The target is a bacterial SEC-C domain-containing protein.

Target sequence: MAASDPCPCGRGERFGSCCGAMHAGAEAPTAERLMRARYSAFVVGDADFLLASWHPGTRPDASEFELEADTKWLRLLVEATELGGPFDQTGTVTFAAIGRTSEGRFEQREHSRFLRGGSTGWQYVDGDSMD

Starting nanobody, numbered sequentially along the chain: EVQLQASGGGLVQPGGSLRLSCAASGIRYRILSTSWYRQAPGKQREVVATIRSDGSTNYQDSVEGRFTISRDMAKNTVYLQMNSLKPEDTAVYFCNALTLGQGRTIYWGQGTQVTVSS

Backbone model:
């Protein structure tokens, strides 16, 4: 994915000045921005960013973790946030992501939990599937 | 912490049988499928059998009719019953789970050695 491509997270910015900047080392300013950067990491296959932005208490072992290769991600819709702002220590994001595999189109919905911290600014803890 | 534990390997004679077990713990996400893979020395890891959440299964051509994948939902365990074993079945066998959580992700277990020799 080129820096000049539209960012897959759907904020209307170019990848290099949006999620790509966070993949390159910029801190996420909010939980929502981290969630969007993680979605874009799934789109581009950046497993290192996913592991780095995962809370240490819930992070999988790198040798046991792999991204599924059959998925083409089509759209991200951020449906709600709770806290997760510049002065908060915790936050949640509810989203729907639409994808396609060799078996057809699917929708993933999750209520994701985040904590402020780490080199990425915010870290993903875990979430509940909504479907 | 997510863990898949593969066990049940060993040394058997050609024509023998083994049952491998893949016990899952710590997975809080929905499991879409569980697969058995094997890797012989100097070769790439290859899929052997898959069982999906709806119970459907797929097998590699070379093992179909000899191997059966099944699951025990109460024990959170998937089995690979391997019958009519051949020397070419010798490999390290691994299990994995495809989950639907933060994205679509695969978690791998440690391998168990199966050796078929006379």
């Amino acid at each position: 994915m080129a820096a000049s491509d539209p960012c897959p997270c759907g904020r209307g910015e170019r990848f290099g000045s949006c999620c790509g900047a966070m993949h390159a080392g910029a801190e996420a300013p909010t939980a929502e921005r981290l969630m969007r950067a993680r979605y874009s990491a799934f789109v581009v296959g950046d497993a290192d960013f996913l592991l780095a932005s995962w809370h240490p208490g819930t992070r999988p072992d790198a040798s046991e973790f792999e991204l599924e290769a059959d998925t083409k991600w089509l759209r991200l819709l951020v449906e709600a946030t709770e806290l997760g702002g510049p002065f908060d220590q915790t936050g949640t994001v509810t989203f729907a992501a639409i994808g396609r595999t060799s078996e057809g189109r699917f929708e993933q919905r999750e209520h994701s939990r985040f904590l402020r911290g780490g080199s990425t600014g915010w870290q993903y803890v875990d979430g509940d599937s909504m479907d | 912490e997510v863990q898949l534990q593969a066990s049940g390997g060993g040394l058997v004679q050609p024509g023998g049988s083994l049952r491998l077990s893949c016990a899952a713990s710590g997975i809080r996400y929905r499991i879409l499928s569980t697969s058995w893979y094997r890797q012989a020395p100097g070769k790439q890891r290859e899929v052997v059998a898959t069982i999906r959440s709806d119970g459907s299964t797929n097998y590699q051509d070379s093992v179909e009719g000899r191997f059966t994948i099944s699951r025990d939902m109460a024990k959170n365990t998937v089995y690979l019953q391997m019958n009519s074993l051949k020397p070419e079945d010798t490999a390290v066998y691994f299990c994995n789970a495809l989950t639907l959580g933060q994205g679509r992700t695969i978690y791998w277990g440690q391998g168990t050695q199966v050796t078929v020799s006379s």

All structures and changes in binding described here are computed predictions, not lab measurements.

## Mutant 1: position 102

The first mutation is Gln102→Val, in the nanobody's CDR3. The glutamine rests against target Arg38, Phe42 and Tyr124, hydrogen-bonds to Arg38, and makes a backbone hydrogen bond to Glu110. The mutant ranks worse than its parent, the starting design, and cannot be placed reliably on the target. Valine is probably too short to fill the space glutamine occupies.

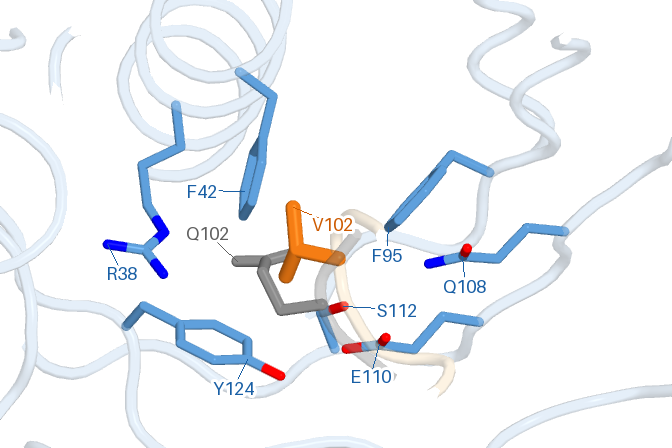
Gln102→Val near target Arg38, Phe42 and Tyr124, with the old side chain in gray, the new one in orange and target residues in blue. Each close-up shows one of several predicted models, with close polar atoms joined by dashes; the text goes by what most predictions agree on, which may be fewer bonds.

## Mutant 2: position 103

Gly103→Ala adds a methyl group where CDR3 only grazes target Phe42, Trp73 and Gln108. This mutant is expected to be a much weaker binder, and its binding mode is uncertain. There may be no room for a side chain here, or the loop may need a backbone shape that glycine adopts most easily.

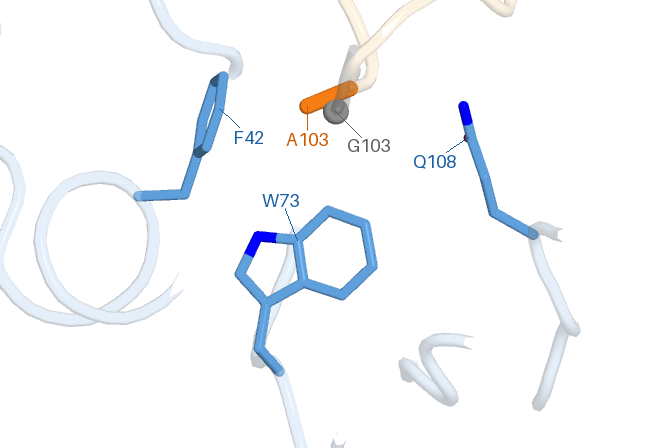
Gly103→Ala with target Phe42, Trp73 and Gln108.

## Mutant 3: positions 29, 101 and 104

Tyr29→Arg in CDR1 joins Gly101→Ala and Arg104→Ala in CDR3. Tyr29 hydrogen-bonds to target Tyr124, and Gly101's backbone to target Gln108. Arg104 lies against target Thr71 and Phe106, hydrogen-bonds to Thr71, and holds Glu68 through both a salt bridge and backbone pairing.

The combination ranks far worse, with no dependable complex. Removing arginine's well-connected side chain is a plausible cause, though the mutations cannot be separated.

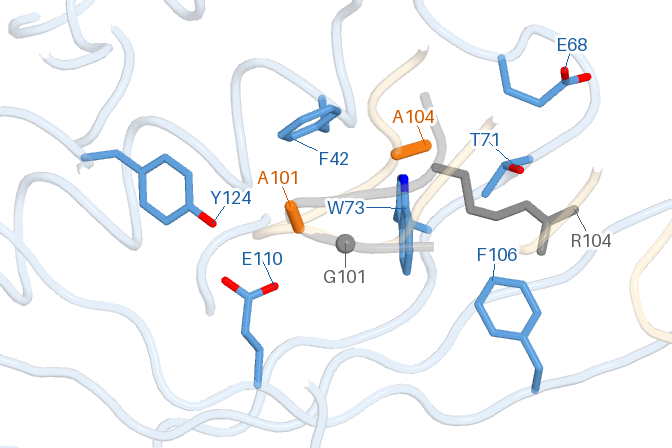
Arg104→Ala and Gly101→Ala with target Glu68, Thr71, Phe106 and Tyr124.

## Mutant 4: positions 28 and 101

Arg28→Tyr replaces a CDR1 residue that brushes target Asp128, while Gly101→Asn changes the glycine whose backbone bonds to target Gln108. The pair is expected to make a stronger binder and becomes the parent.

Tyr28 now leans on target Asp126, and Asn101 on target Trp54. Nanobody Gln102 also gains a backbone hydrogen bond to target Gln108 and a hydrogen bond to Ser112. The added packing may help seat CDR3, with either mutation or both responsible.

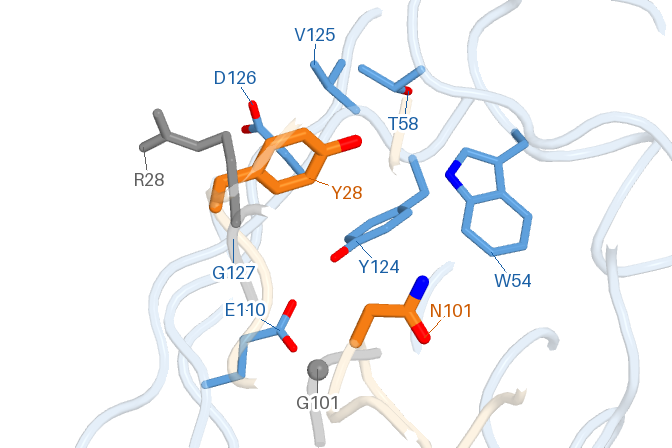
Gly101→Asn and Arg28→Tyr with target Trp54, Tyr124 and Asp126.

## Mutant 5: positions 103 and 107

Gly103→Asp and Tyr107→Phe both fall in CDR3. In this parent, the glycine's backbone bonds to target Gln108, and the tyrosine sits against target Pro60 and Phe65. The mutant ranks far worse, and the model cannot settle on a pose. Since even alanine is costly at 103, a larger, charged aspartate is the likelier culprit than the lost hydroxyl.

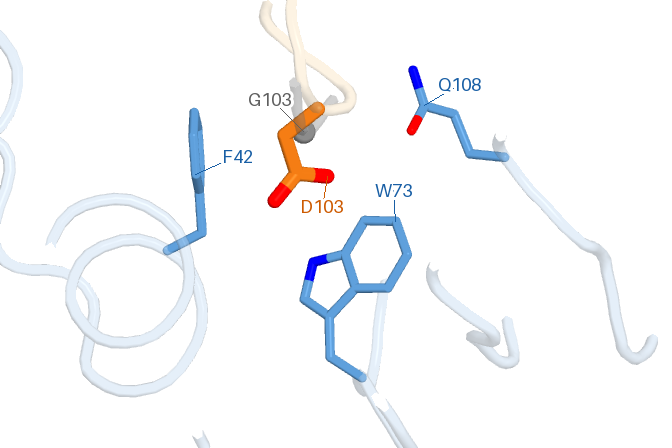
Gly103→Asp with target Phe42, Trp73 and Gln108.

## Mutant 6: positions 52, 100 and 106

Arg52→Glu reverses a CDR2 charge that pairs with target Glu103. In CDR3, Leu100→Val shortens a residue touching target Gln108, and Ile106→Ser alters one that contacts Glu68 and pairs with Glu66's backbone. A weaker binder is expected.

Val100 still reaches Gln108, and nanobody Arg104 gains a hydrogen bond to it. However, the salt bridge disappears, Ser106 keeps only its backbone bond, and Tyr28 leaves target Asp126. Lost packing or a new negative charge near an acidic surface could explain the drop.

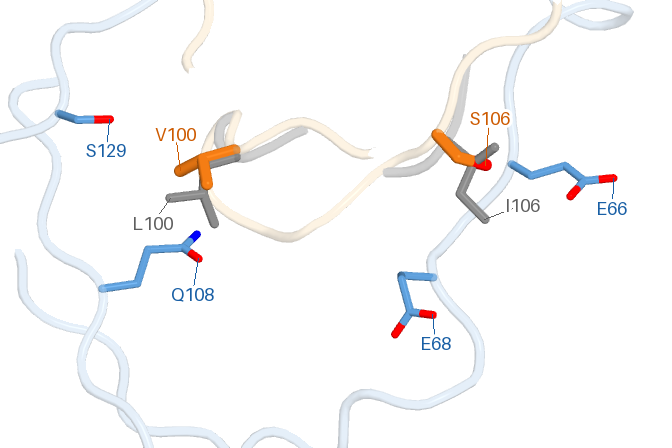
Ile106→Ser and Leu100→Val with target Glu66, Glu68 and Gln108.

## Mutant 7: position 100

Leu100→Ala, on its own, trims the side chain lying against target Gln108. It ranks better and is carried forward as the parent.

Alanine keeps that contact, while nanobody Arg104 gains a hydrogen bond to Gln108 and Tyr29 gains one to target Trp54. Leucine's bulk seems unnecessary, and removing it may let nearby residues settle more closely.

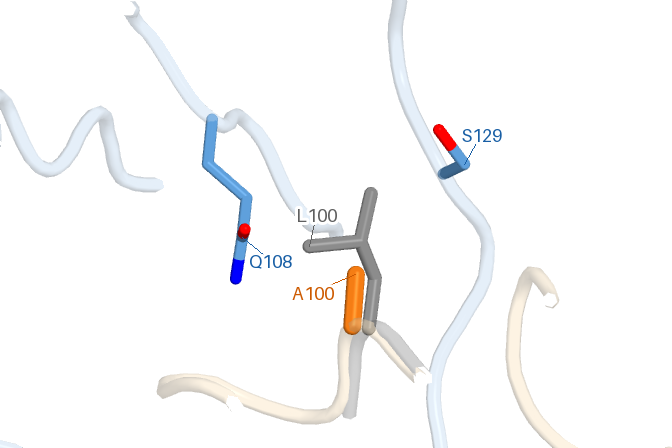
Leu100→Ala with target Gln108 and Ser129.

## Mutant 8: positions 28, 103 and 104

This mutant combines Tyr28→Val, Gly103→Asp and Arg104→Pro. Tyr28 now just skims target Asp126 and Gly127. Gly103 and Arg104 both bond to target Gln108, and the arginine also lies along target Trp73 and Phe106 and pairs with Glu68's backbone.

The result ranks far worse and has no trustworthy pose. Besides the suspect aspartate, proline lacks a backbone NH and restricts the loop's shape, which could disrupt the pairing with Glu68.

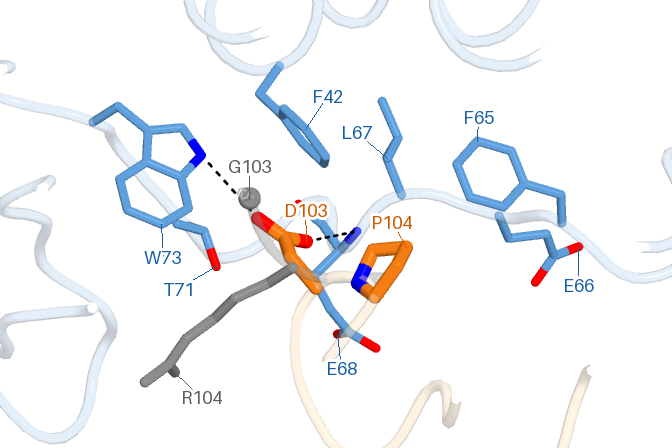
Arg104→Pro and Gly103→Asp with target Phe42, Glu68 and Trp73.

## Mutant 9: positions 30 and 102

Arg30→His changes a CDR1 residue that touches target Ser129 and forms a salt bridge with Asp131. Gln102→Ile replaces the side chain bonded to target Arg38 and Ser112 and nestled against Phe95 and Tyr124. The mutant ranks about level with the parent, which stays.

His30 retains only Ser129. Ile102 preserves the backbone bonds to target Gln108 and Glu110 and fits among Met35, Arg38, Tyr39, Phe95, Phe114 and Tyr124. Hydrophobic packing apparently can offset the lost hydrogen bonds, perhaps because isoleucine reaches farther than valine.

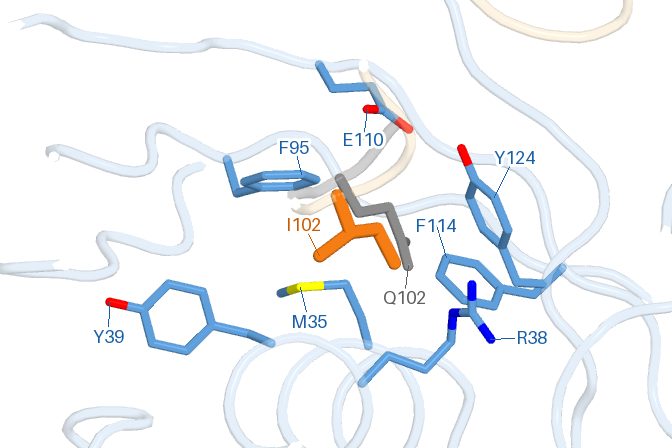
Gln102→Ile with target Met35, Arg38, Tyr39, Phe95, Phe114 and Tyr124.

## Mutant 10: position 105

Thr105→His puts a ring where CDR3 meets target Phe42 and Phe65. This is expected to be a weaker binder.

Histidine contacts target Trp54 and Phe65, and Asn101 gains a hydrogen bond to target Tyr124. But Tyr29 loses its packing with Tyr124, Tyr107 loses target Phe65, and framework Trp108 loses its backbone bond to target Glu64. In this parent, the ring seems to displace its neighbors.

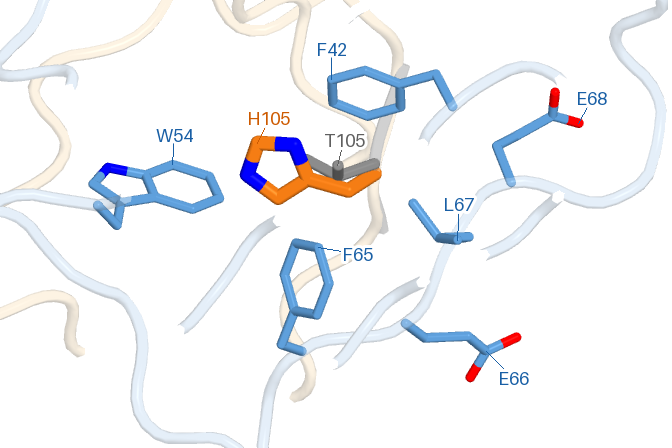
Thr105→His with target Phe42, Trp54 and Phe65.

## Mutant 11: positions 28, 30 and 107

Tyr28→Trp and Arg30→Lys alter CDR1 beside target Asp126 and Asp131, respectively. Tyr107→Ser removes the CDR3 ring covering target Pro60 and Phe65. Together they rank far worse, leaving the nanobody's placement unclear. Lysine keeps the charge, so the lost ring or the bulkier tryptophan looks more suspect.

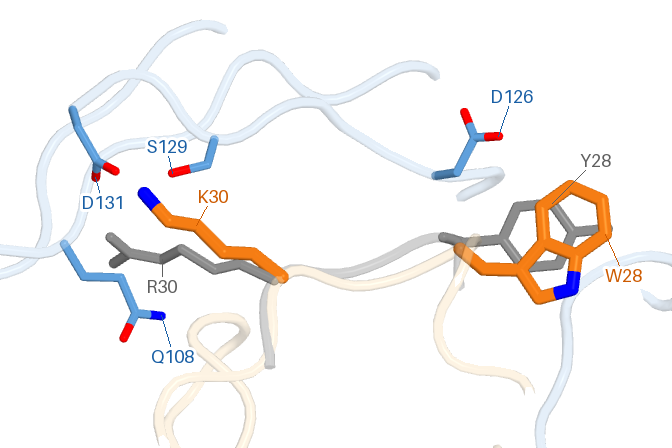
Tyr28→Trp and Arg30→Lys laid onto the parent's pose, with target Asp126, Ser129 and Asp131.

## Mutant 12: positions 102, 104 and 107

Gln102→Glu, Arg104→Phe and Tyr107→Ser span CDR3. The old residues contact target Arg38 and Ser112, Trp73 and Gln108, and Pro60 and Phe65, respectively. A far weaker binder is expected, and no convincing complex emerges.

Glutamate brings a negative charge into a largely hydrophobic pocket near target Glu110, phenylalanine cannot reproduce arginine's side-chain hydrogen bond, and serine again removes a ring. Any of these could contribute.

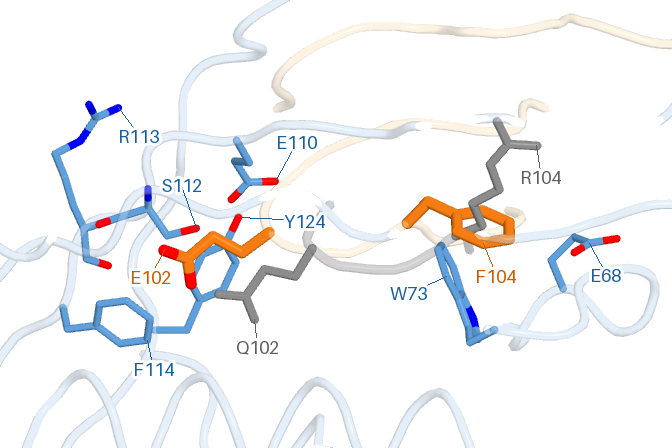
Arg104→Phe and Gln102→Glu laid onto the parent's pose, with target Glu68, Trp73, Glu110 and Ser112.

## Mutant 13: position 106

Ile106→Phe enlarges the nanobody residue that touches target Glu68 and pairs with Glu66's backbone. The ranking is essentially unchanged, and the parent is kept.

The ring covers both glutamates and the backbone bond survives. Meanwhile, Asn101 loses contact with target Trp54, and Tyr107 with target Phe65, so gains and losses may cancel.

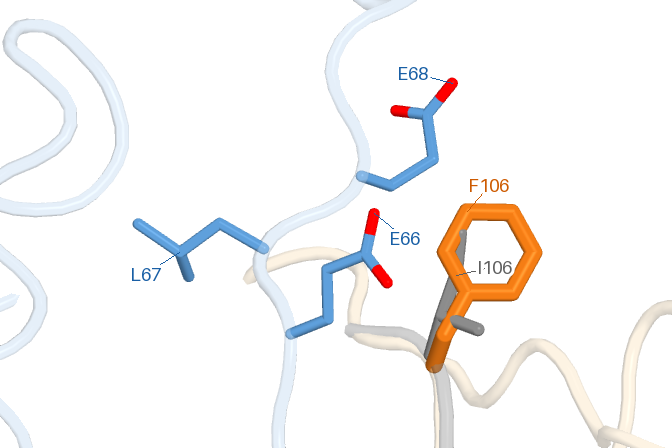
Ile106→Phe with target Glu66, Leu67 and Glu68.

## Mutant 14: positions 30, 105 and 106

Arg30→Ile accompanies Thr105→His and Ile106→Phe. In the parent, Arg30 pairs with target Asp131, Thr105 meets target Phe42 and Phe65, and Ile106 lies by target Glu66 and Glu68. This mutant ranks better and becomes the parent.

Ile30 trades the salt bridge for packing against target Glu110, Asp128 and Ser129. His105 meets target Trp54 and Phe65, and the new Phe106 covers both glutamates. Tyr29 shifts toward target Thr58 and Pro60, and Ala100's backbone bonds to target Gln108. Neither CDR3 mutation helps alone, so the gain presumably comes from Ile30 or from the mutations working together.

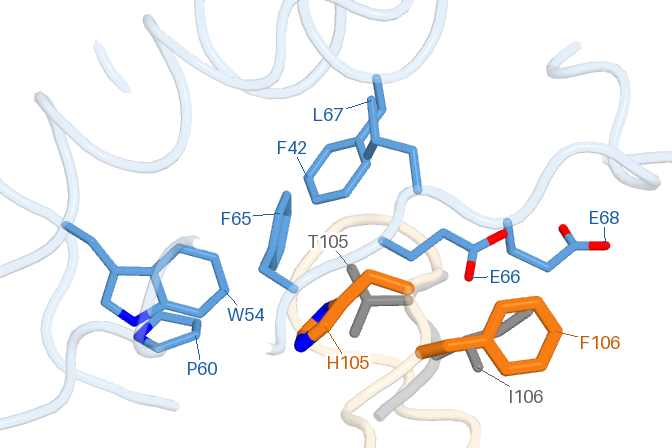
Thr105→His and Ile106→Phe with target Trp54, Phe65, Glu66 and Glu68.

## Mutant 15: positions 28, 98 and 104

Next come Tyr28→His, Leu98→Pro and Arg104→Gln. Tyr28 currently touches target Thr58, Leu98 touches target Glu68, and Arg104 contacts target Glu68, Trp73, Phe106 and Gln108. The mutant is expected to be a much weaker binder, with an unresolved pose. Proline may distort the base of CDR3, while glutamine lacks arginine's reach and charge.

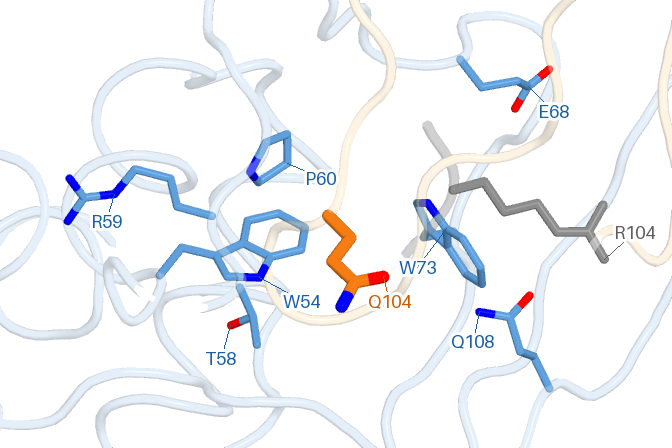
Arg104→Gln laid onto the parent's pose, with target Glu68, Trp73 and Gln108.

## Mutant 16: positions 29, 52 and 99

Tyr29→Phe removes the hydroxyl from a residue that lies against target Trp54 and Pro60 and bonds to Thr58's backbone. Arg52→Thr gives up the salt bridge to target Glu103, and Thr99→Val changes a CDR3 residue with no consistent target contact. The trio is expected to be a stronger binder and takes over as parent.

None of the new side chains holds a lasting contact with the target. Nanobody Gln102 gains packing with target Met35 and Phe42, Tyr28 moves from Thr58 to Asp126, and Ile30 loses Glu110 and Asp128. The contacts do not clearly explain the gain, which may reflect a change in loop shape.

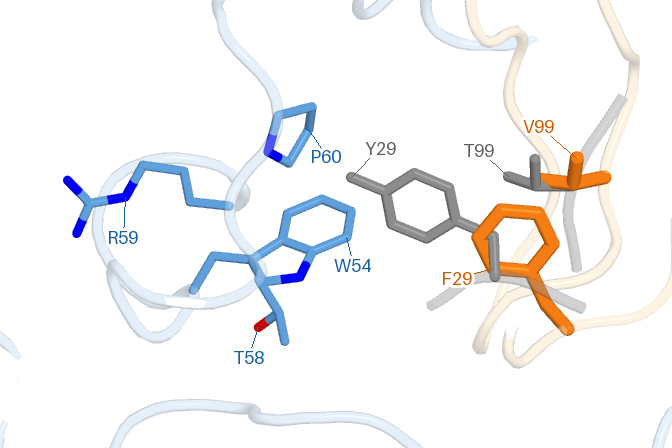
Tyr29→Phe and Thr99→Val with target Trp54, Thr58 and Pro60.

## Mutant 17: positions 28 and 106

Tyr28→Arg and Phe106→Ile restore starting residues in the nanobody, replacing rings that rest on target Asp126 and on Glu66 and Glu68. The mutant ranks worse.

Arg28 forms a salt bridge with Asp126, and Ile106 keeps its contacts with Glu66 but loses Glu68. In this parent, aromatic packing at one or both positions seems worth more than the added charge pair.

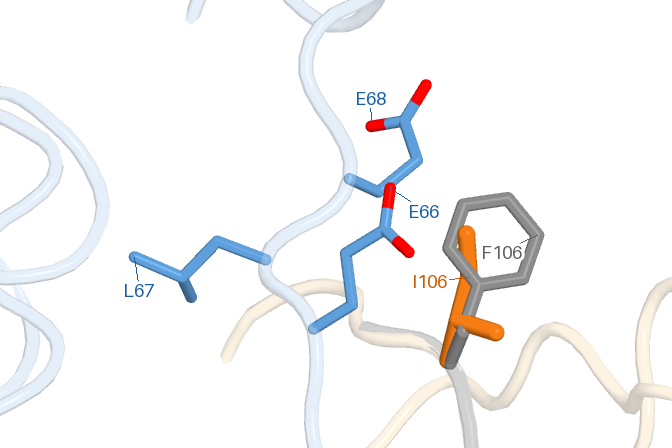
Phe106→Ile with target Glu66, Leu67 and Glu68.

## Mutant 18: positions 28, 101 and 106

Tyr28→Trp, Asn101→Tyr and Phe106→Tyr each enlarge a nanobody side chain. The old residues touch target Asp126, hydrogen-bond to Tyr124, and cover Glu66 and Glu68, respectively. The mutant ranks far worse, and its docking is uncertain. Crowding is plausible, particularly at 101, where the size increase is greatest.

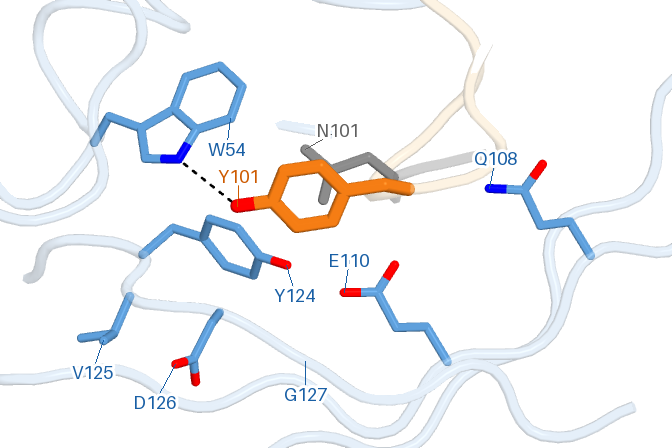
Asn101→Tyr with target Trp54, Glu110 and Tyr124.

## What the predictions favor

The best design is mutant 16, which ranks far better than the start and has a confidently predicted interface. It carries Arg28→Tyr, Tyr29→Phe, Arg30→Ile, Arg52→Thr, Thr99→Val, Leu100→Ala, Gly101→Asn, Thr105→His and Ile106→Phe.

Final sequence: EVQLQASGGGLVQPGGSLRLSCAASGIYFIILSTSWYRQAPGKQREVVATITSDGSTNYQDSVEGRFTISRDMAKNTVYLQMNSLKPEDTAVYFCNALVANQGRHFYWGQGTQVTVSS

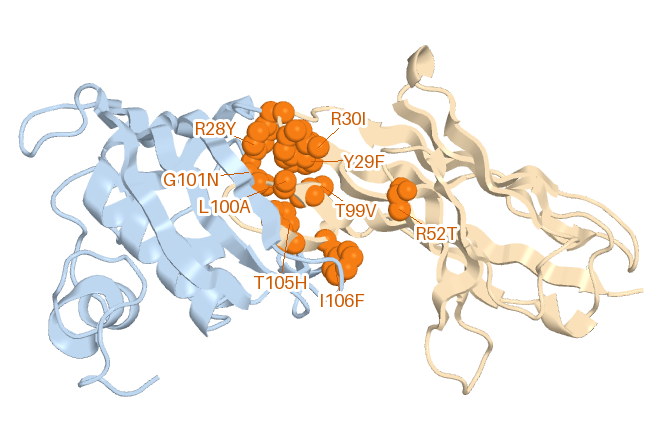
The final complex, with the target in pale blue, the nanobody in pale orange and side chains that differ from the start as orange spheres.

CDR3 carries most of the modelled interface. The backbones of nanobody residues 104, 106 and 108 pair with target Glu68, Glu66 and Glu64, while those of 102 and 103 bond to target Gln108.

The predictions favor a small residue at 100 and glycine at 103. Position 102 needs to fill the pocket formed by target Met35, Arg38, Phe95 and Tyr124, as glutamine does and isoleucine apparently can. Arg104 and Tyr107 are best kept, although they were only changed alongside other residues. Asn101, His105 and Phe106 work in combination, with histidine meeting target Phe42, Trp54, Phe65 and Leu67. In CDR1, Tyr28 and Ile30 supply packing, and salt bridges from positions 28, 30 and 52 appear dispensable.

The clearest things to avoid are a side chain at 103 and valine at 102. On evidence from combined mutations only, the predictions also disfavor proline or new acidic residues in CDR3, serine at 106 or 107, tryptophan at 28 and tyrosine at 101.